Scientist: What surface does this antibody Fv cover on its target, a DUF721 domain-containing protein?

The target sequence is: MTSALDGVLARVEPKTPLARLQRVWPGVVGPVLTPHATPTAMSGDGVVTVTCDAAVWAQEMDLLAYELIDRLNAELGPGTVRELRCRATDSAAWARQRRPRRKTERK

The starting Fv is: VH: QVQLQETGGGLVQPGASMKLSCKASGFSISNYYMYWVRQRPGQGLEWVAWIGKDGSYTDYNDKVKGRATITRDTSSNTAYLQMSSLTSEDTAVYYCARDDDSSSYWGQGTTVTVSS VL: DIVLTQTPLTLPVSPGQRATISCRASQSLNLVSLNLLQWYQQKPGQPPKLLVYWASNLQSGVPARFSGSGSGTDFTLTIHPVEPEDFATYFCQQIKEWPLTFGGGTKLEIK

Predicted starting complex, target first:
């Protein structure tokens, strides 16, 4: 059995398209969006699901999508990302506390 | 209570290296973005480096790229800034900070003086 | 890099008066609906203390006599009325892009 440390080190290498995207994400989206918008899935045809902790962040991502896609593809190769699909978890938690968000059930 | 404590400052000769430590208490550094910011004597503030909450993302001010390394050790809850080829332009108070969107926690700073 | 220019460099005021500090950015700090400009207070021998985030939101525990305003490239920190403990240096900071950058500071002095 490999040690837990060896297993962790093997998993930090970007083996998948999503992992490669996640590695470049903070530099592309900047210091404010990174903590609030996380790429959580990526389809084989370049559709990226971005999970945001509030509706305001999903809206910001949607309005910046073309620019962000261009920046991501400059890092990852042309045509790698085709679409960012941004989803908010819970807008109600934003109003009660200093921006913690509750998950919402997704349909 | 959140606290940050910088250590490792002092008098250093030009061309030497330094390693600064930022010990965190009251939170786990693995859950937050950590920053190093410096302030030259009588001058403004300058961002130096940051490290992401899972440790895999780092970036640096262009003035220190190639000679600076930000790291962390989650078992000791400590962030580090290592810099080489120091010059008098690196003389400053060095702060570490935790970013919390609507709040910011800073240490008291550690002073680095680079002189011949 | 986004350059932040603060004016004035030194602002002499009397306690009880209004102080107005300007920060001008070399590029818009607008991120759609947000203005990504912070204000800090720093007293000698102390680290900076956050006062205002996203241009106009007061940090918890900051007195209501502080207010921030502005959008795009032009931002203002207002202190009214100025109290004796407010004499300090004030910095703006942009958090829109890397590298994070700070204004040069405005020293609020007793007149």
């Amino acid at each position: 059995m490999t040690s837990a440390l060896d297993g962790v080190l093997a998993r930090v290498e970007p083996k998948t398209p999503l992992a490669r995207l996640q590695r470049v994400w903070p530099g592309v989206v900047g210091p404010v969006l990174t903590p609030h918008a996380t790429p959580t899935a990526m389809s084989g045809d370049g559709v990226v699901t971005v999970t945001c902790d509030a509706a305001v962040w999903a809206q910001e991502m949607d309005l910046l999508a073309y620019e962000l896609i261009d920046r991501l593809n400059a890092e990852l190769g042309p045509g790698t990302v085709r679409e960012l699909r941004c989803r908010a978890t819970d807008s109600a938690a934003w109003a009660r506390q200093r921006r913690p968000r509750r998950k919402t059930e997704r349909k | 209570q959140v606290q940050l404590q910088e250590t490792g400052g002092g008098l250093v000769q030009p061309g030497a290296s330094m390693k600064l430590s930022c010990k965190a208490s009251g939170f786990s550094i693995s859950n937050y973005y950590m920053y190093w910011v410096r302030q030259r004597p009588g001058q403004g503030l300058e961002w130096v480096a940051w490290i992401g909450k899972d440790g895999s993302y780092t970036d640096y001010n262009d003035k220190v790229k190639g000679r600076a390394t930000i790291t962390r050790d989650t078992s000791s809850n400590t962030a580090y800034l290592q810099m080489s080829s120091l010059t008098s332009e690196d003389t400053a108070v060095y702060y570490c900070a935790r970013d919390d969107d609507s709040s910011s926690y800073w240490g008291q700073g550690t002073t680095v003086t680079v002189s011949s | 890099d986004i350059v932040l220019t603060q004016t004035p460099l030194t602002l002499p005021v009397s306690p009880g008066q209004r102080a107005t500090i300007s920060c001008r950015a070399s590029q818009s700090l607008n991120l759609v609906s947000l203005n990504l400009l912070q204000w800090y207070q720093q007293k000698p021998g102390q680290p900076p203390k956050l006062l205002v985030y996203w241009a106009s939101n007061l940090q918890s525990g900051v007195p209501a006599r502080f207010s921030g305003s502005g959008s795009g490239t032009d931002f203002t920190l207002t202190i009214h009325p100025v109290e004796p403990e407010d004499f300090a240096t004030y910095f703006c900071q942009q958090i829109k892009e890397w590298p994070l950058t700070f204004g040069g500071g405005t020293k609020l002095e007793i007149k």

Colleague: It covers a largely hydrophobic target loop, G30 to L33, and nearby helical residues, including P26, T34 to H36, W57, E60, L63 and L64. Binder residues carry a VH or VL label, and numbering runs sequentially along each chain. Nothing here is measured: the structures are predicted, and each outcome is a model's judgment of the interface.

Scientist: The first candidate is VL Y53→D, at a framework tyrosine with no stable target contact. How does it fare?

Colleague: It ranks lower than the start, which remains the incumbent, our best design so far. The model cannot place it reliably, and no lost contact explains why. The ring may support neighboring loops.

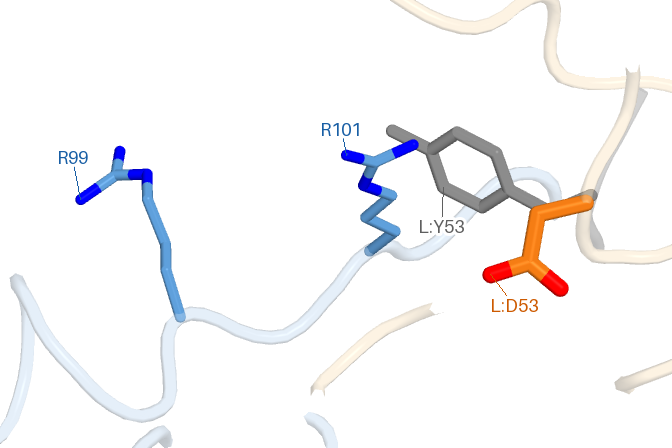
VL Y53→D, with the old side chain in gray, the new one in orange, and target R99 and R101 in blue. Each close-up shows one of several predicted models, with close polar atoms joined by dashes; a bond that most other predictions lack is treated as absent in the text.

Scientist: What about VH Y33→K with VL L31→M and VL L36→F? The tyrosine rests on target T34 and P35, VL L31 on target L33 and L64, and VL L36 on target V32.

Colleague: Predicted affinity falls, and no dependable pose emerges. Reshaping three nonpolar contacts at once may spoil the fit, but no single replacement can be blamed.

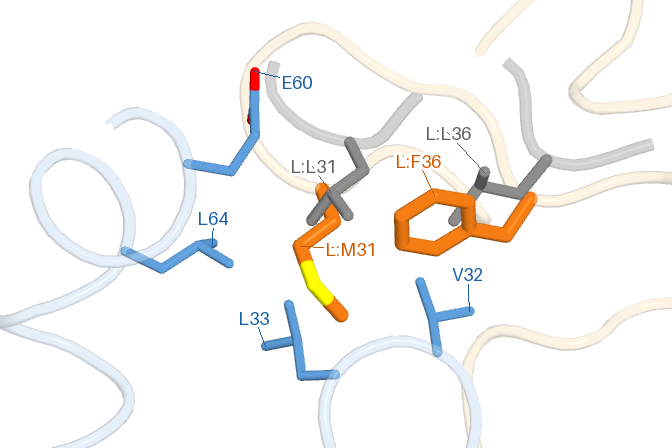
VL L31→M and VL L36→F with target V32, L33, E60 and L64.

Scientist: And VL L31→Y alone, replacing the leucine against target L33 and L64?

Colleague: The calculation disfavors it and leaves the docking uncertain. A bulky ring with a polar tip probably fits those two target leucines less well than a branched aliphatic side chain does.

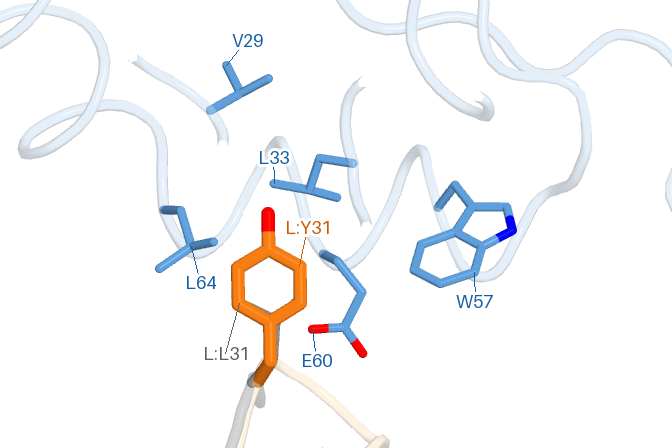
VL L31→Y laid onto the earlier pose, with target V29, L33, W57, E60 and L64.

Scientist: VH Y57, in CDR-H2, lies against target P26. What does VH Y57→F do?

Colleague: The ranking is essentially unchanged, so tyrosine stays. The pose shifts, but phenylalanine still meets target P26. Aromatic faces pack well on proline, and this contact apparently needs no hydroxyl.

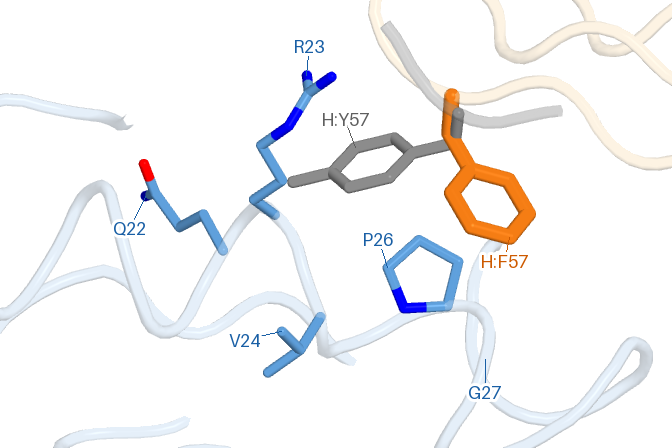
VH Y57→F with target Q22, R23, V24, P26 and G27.

Scientist: How about VL L36→A, where the CDR-L1 leucine contacts target V32?

Colleague: That candidate ranks lower, with no trustworthy placement. Alanine is probably too short to reach the valine and shield it from water.

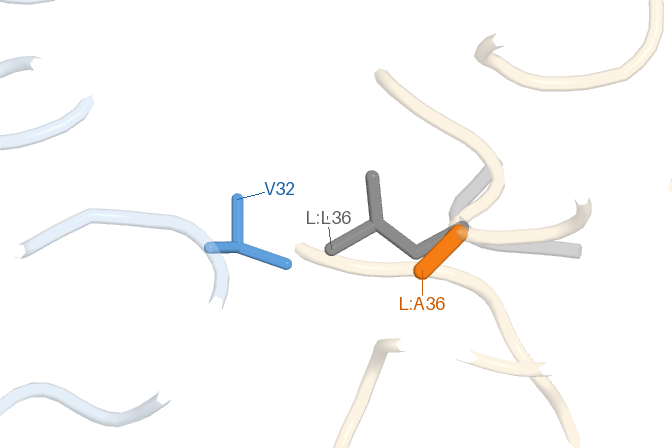
VL L36→A with target V32.

Scientist: Then there is VH Y33→F, at the CDR-H1 ring covering target T34 and P35.

Colleague: It comes out about level and is not kept. Phenylalanine holds the contact with target T34 but not P35, so the hydroxyl seems to contribute little.

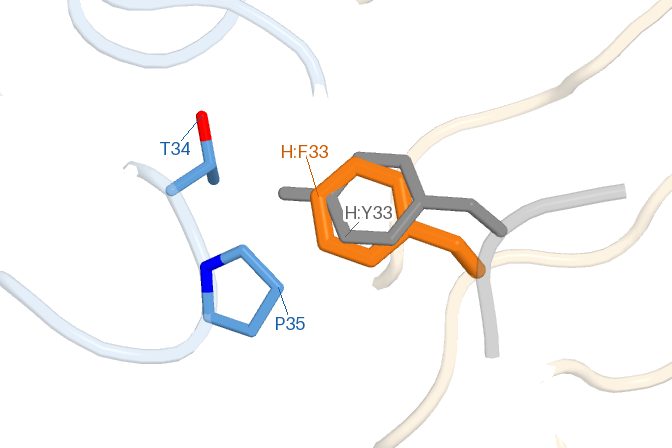
VH Y33→F with target T34 and P35.

Scientist: Suppose VH Y33→D comes with VH K53→H in CDR-H2 and VL N35→K in CDR-L1. Only the tyrosine has consistent contacts beforehand, on target T34 and P35.

Colleague: Predicted affinity rises, and all three enter the new incumbent. VH H53 grazes target P35, while VH D33 and VL K35 have no regular partner. In the shifted pose, VH I51 and VH R72 pack against target D6, the arginine also forming a salt bridge. The gain may come from that repositioning, but no replacement is isolated.

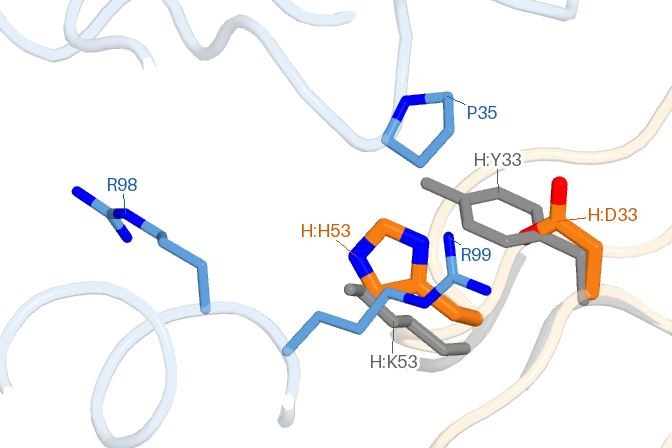
VH Y33→D and VH K53→H, with the old binder laid onto the new pose beside target P35, R98 and R99.

Scientist: VH N31, in CDR-H1, makes no lasting contact. What happens with VH N31→S?

Colleague: Predicted affinity holds steady, and the incumbent stands. Serine only brushes target R98, presumably too lightly to matter.

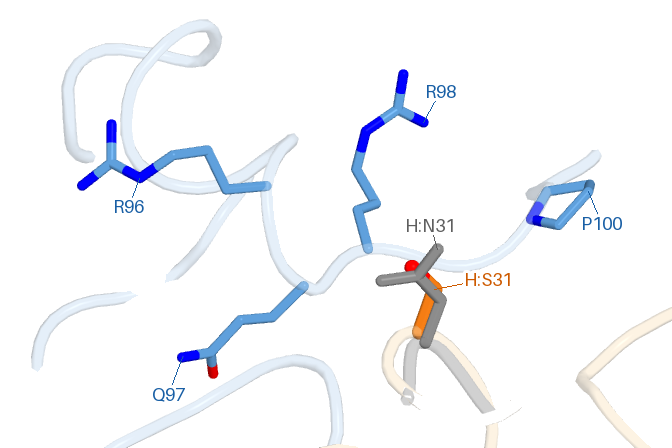
VH N31→S with target R96, Q97, R98 and P100.

Scientist: Take VH N31→G, VL L31→Y and VL I95→R. The asparagine is unengaged, the leucine meets target L33 and L64, and the CDR-L3 isoleucine meets target V32.

Colleague: This ranks far lower, and the model finds no convincing pose. The tyrosine is already disfavored in the starting design, and an arginine charge against valine probably adds a cost, though their shares cannot be separated.

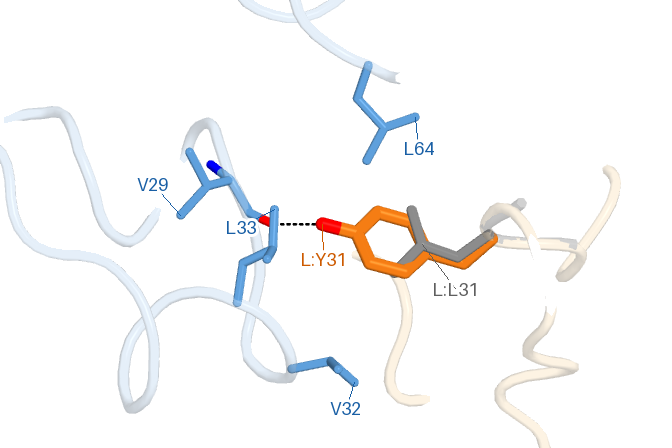
VL L31→Y with target V29, V32, L33 and L64.

Scientist: What of VH G52→L, at a CDR-H2 glycine with no consistent target contact?

Colleague: The calculation strongly favors it, making it the incumbent. Leucine packs against target T34 and P35, the patch that VH Y33 covers in the starting design. As the pose adjusts, VH H53 hydrogen-bonds to target R98 and the P35 backbone, VH Y32 meets target R99, and the packing on target D6 disappears. The leucine likely fills vacant space and helps position its polar neighbor.

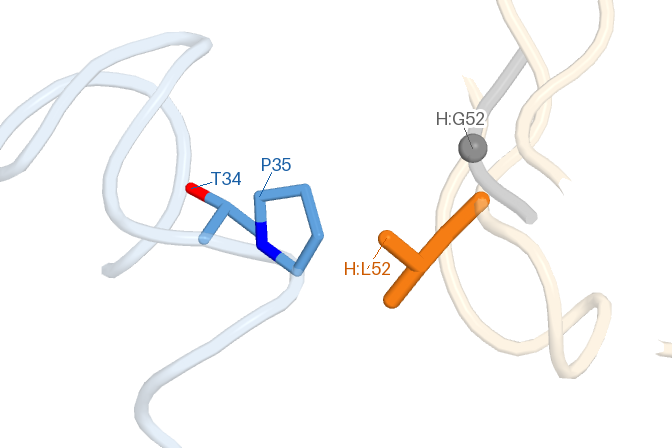
VH G52→L with target T34 and P35.

Scientist: Next come VH S30→R, VH D33→S and VL S33→F. VH S30 has no settled partner, VH D33 now forms a salt bridge with target R99, and VL S33 skims target E60.

Colleague: The result is roughly a tie, so none is carried forward. VH R30 stays unengaged, and VH S33 grazes target P35. VL F33 packs against target E60 and L63, with a backbone hydrogen bond to E60. In the shifted pose, VL W98 gains target P26, but VH W50 loses target P26 and T34, and VH Y32 loses target R99. Gains and losses may cancel.

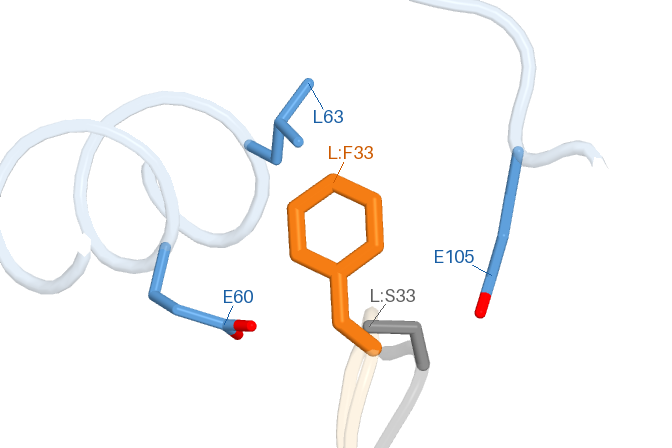
VL S33→F, with the old binder laid onto the new pose beside target E60, L63 and E105.

Scientist: VL L100, in CDR-L3, sits against target P31. How does VL L100→M compare?

Colleague: Predicted affinity falls sharply. Methionine still reaches target P31, but the pose moves. VH L52 loses target P35, and VH H53 and VH Y57 lose their hydrogen bonds to the target backbone at P35 and Q22, respectively. Leucine's branched shape may set how the whole Fv sits, so a conservative replacement in VL can cost contacts in VH.

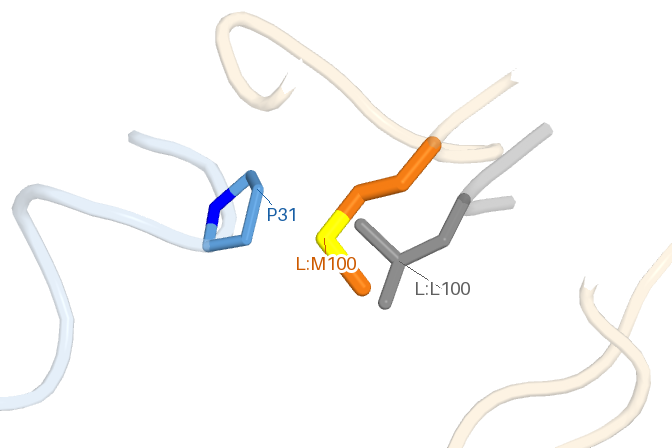
VL L100→M with target P31.

Scientist: Consider VH N31→S, VL Y53→L and VL N57→Q. VH N31 now contacts target R98 and R99, with a backbone hydrogen bond to the latter. VL Y53 brushes target K103, and VL N57, in CDR-L2, has no regular contact.

Colleague: The candidate ranks lower. The pose shifts, bringing VH S31 to target R96, VL Q57 to target R101 and VL W54 to target V32, while VL L53 has no partner. VH H53 lets go of target R98, and VH Y32 of target R99. Those losses may outweigh the new packing.

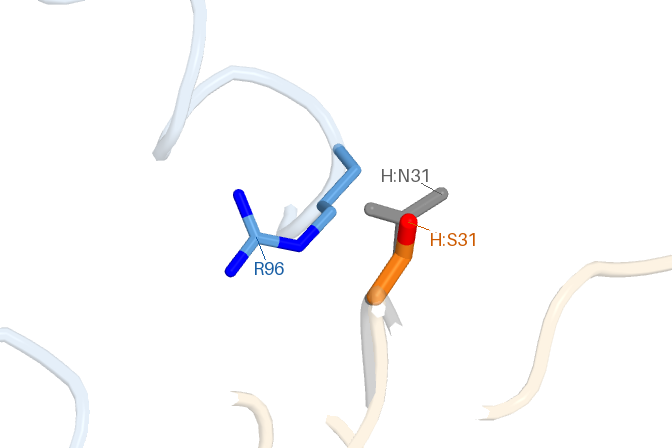
VH N31→S, with the old binder laid onto the new pose beside target R96.

Scientist: And VH Y32→F, VH D101→Y and VL L100→V? VH Y32 rests on target R99 and P100, and VL L100 on target P31. VH D101, in CDR-H3, has a hydrogen bond to target H36 and a salt bridge to target R102.

Colleague: The calculation disfavors the set. In an altered pose, VH F32 just reaches target R98, VH Y101 lies on target P31 and V32, and VL V100 retains target P31. Losing the aspartate's polar bonds is a plausible cause, as is shortening the leucine.

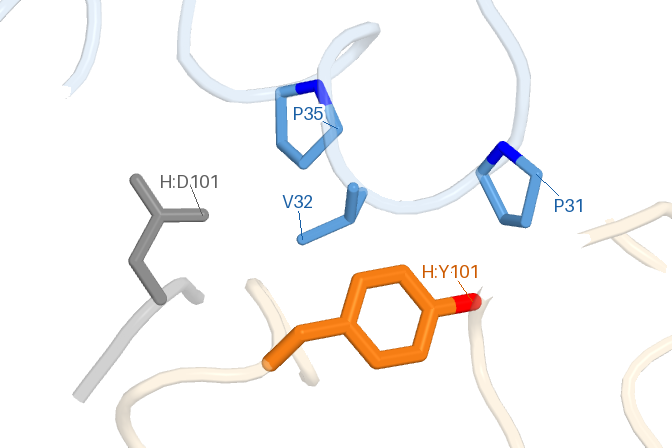
VH D101→Y, with the old binder laid onto the new pose beside target P31, V32 and P35.

Scientist: What about VH D33→L, VH D101→E and VL L100→Y? The first aspartate pairs with target R99, the second with target H36 and R102, and the leucine contacts target P31.

Colleague: It ranks far lower than the incumbent and docks differently. VH L33 meets target P31, while VL Y100 covers target P31 and V32 and hydrogen-bonds to the V32 backbone. VH E101 contacts target H36 and forms a salt bridge with target R98, but lies near the like charge of target D53. Repulsion and added bulk at the loop could both contribute.

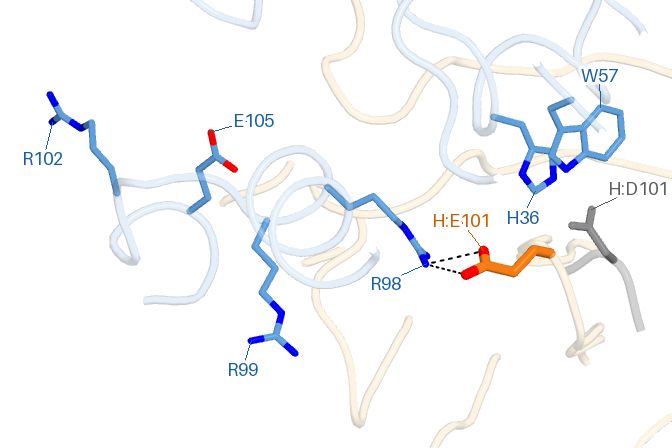
VH D101→E with target H36, W57, R98, R99, R102 and E105.

Scientist: Another candidate combines VH S28→T, VH D99→F and VL E97→G. The CDR-H1 serine has no stable contact, the CDR-H3 aspartate grazes target R99, and the CDR-L3 glutamate grazes target P31.

Colleague: It ranks higher and becomes the incumbent. VH T28 and VH F99 have no consistent partner, and VL G97 only skims target P31. With a shift in pose, VH D101 packs against target H36, while VH Y32 loses target R99 and VL W98 loses target G30. These contacts do not readily explain the gain, which may reflect loop shape or the removal of two charges.

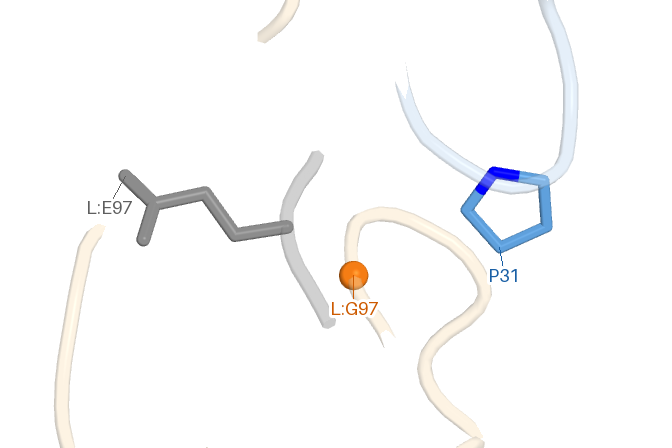
VL E97→G with target P31.

Scientist: What if VH F99→D and VL G97→E restore those acids, alongside VH I29→L? Only the glycine touches the target, lightly, at P31.

Colleague: Predicted affinity falls. The pose shifts, yet VL E97 still brushes target P31 and both VH positions remain unengaged. This suggests that VH F99, VL G97 or both help indirectly, although VH I29→L could carry its own cost.

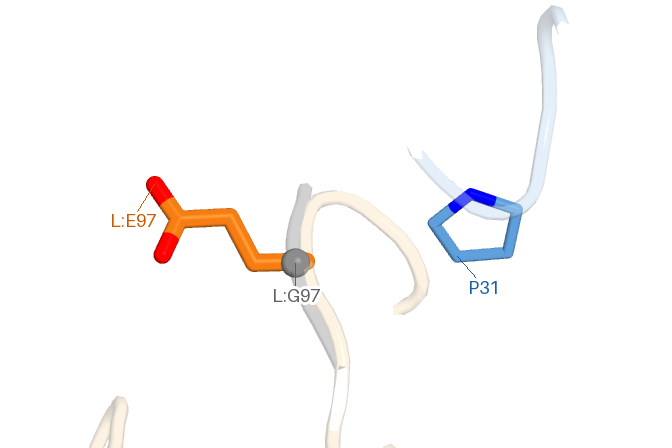
VL G97→E with target P31.

Scientist: And VL G97→L alone, at that same light contact with target P31?

Colleague: It is heavily disfavored by the calculation, with no reliable pose. The loop may benefit from glycine's small size or backbone freedom. Glutamate does permit docking in other candidates, so leucine's branching or hydrophobicity may also matter.

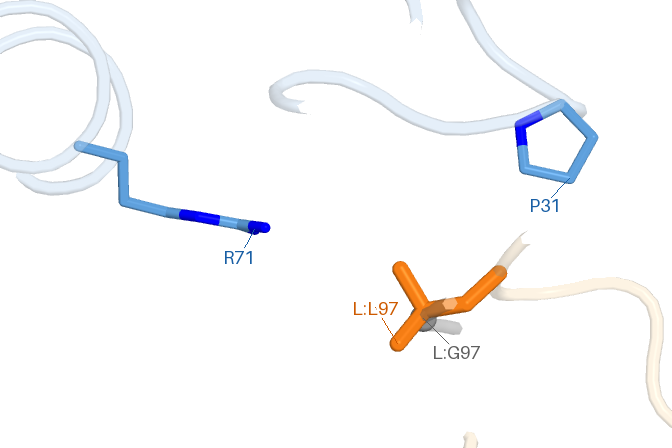
VL G97→L with target P31 and R71.

Scientist: Which design is best overall?

Colleague: The incumbent, carrying VH S28→T, Y33→D, G52→L, K53→H and D99→F, plus VL N35→K and E97→G. It ranks far higher than the start and has a confidently predicted interface, though real binding is unknown.

Its sequence is: VH: QVQLQETGGGLVQPGASMKLSCKASGFTISNYDMYWVRQRPGQGLEWVAWILHDGSYTDYNDKVKGRATITRDTSSNTAYLQMSSLTSEDTAVYYCARFDDSSSYWGQGTTVTVSS VL: DIVLTQTPLTLPVSPGQRATISCRASQSLNLVSLKLLQWYQQKPGQPPKLLVYWASNLQSGVPARFSGSGSGTDFTLTIHPVEPEDFATYFCQQIKGWPLTFGGGTKLEIK

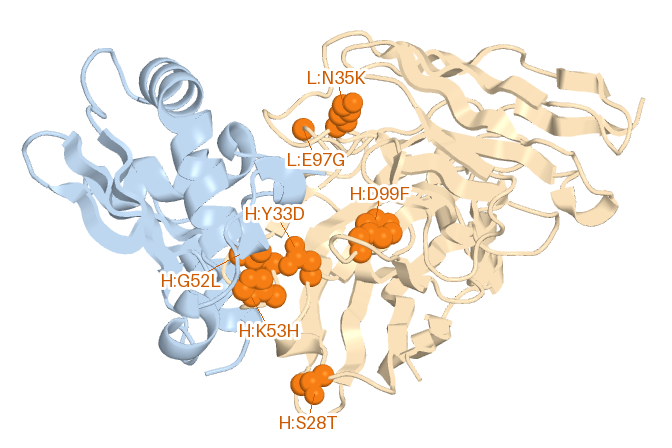
The final complex, with the target in pale blue, the binder in pale orange, and side chains that differ from the start as orange spheres.

Scientist: So what does this target want from a binder?

Colleague: The predictions favor branched aliphatic side chains around its hydrophobic loop: VL L100 on target P31, VL L36 and VL I95 on target V32, and VL L31 on target L33 and L64. Leucine at VH 52, against target T34 and P35, gives the clearest gain from a single replacement.

They also place aromatic rings around that core, with VH W50 and VH Y57 on target P26, VL W98 on target P31 and VL W54 on target W57. Hydrogen bonds complete the modelled interface: VH D101 to target H36, VL S33 to target E60, and VH H53, VH Y57 and VL W98 to the target backbone.

The calculation favors keeping glycine at VL 97 and avoiding leucine there. It also argues against tyrosine at VL 31, alanine at VL 36, aspartate at VL 53 and even methionine at VL 100. Arginine at VL 95 and replacements of VH D101 are suspect, but only from combined candidates. Around this loop, the predictions favor a matching shape over hydrophobicity alone.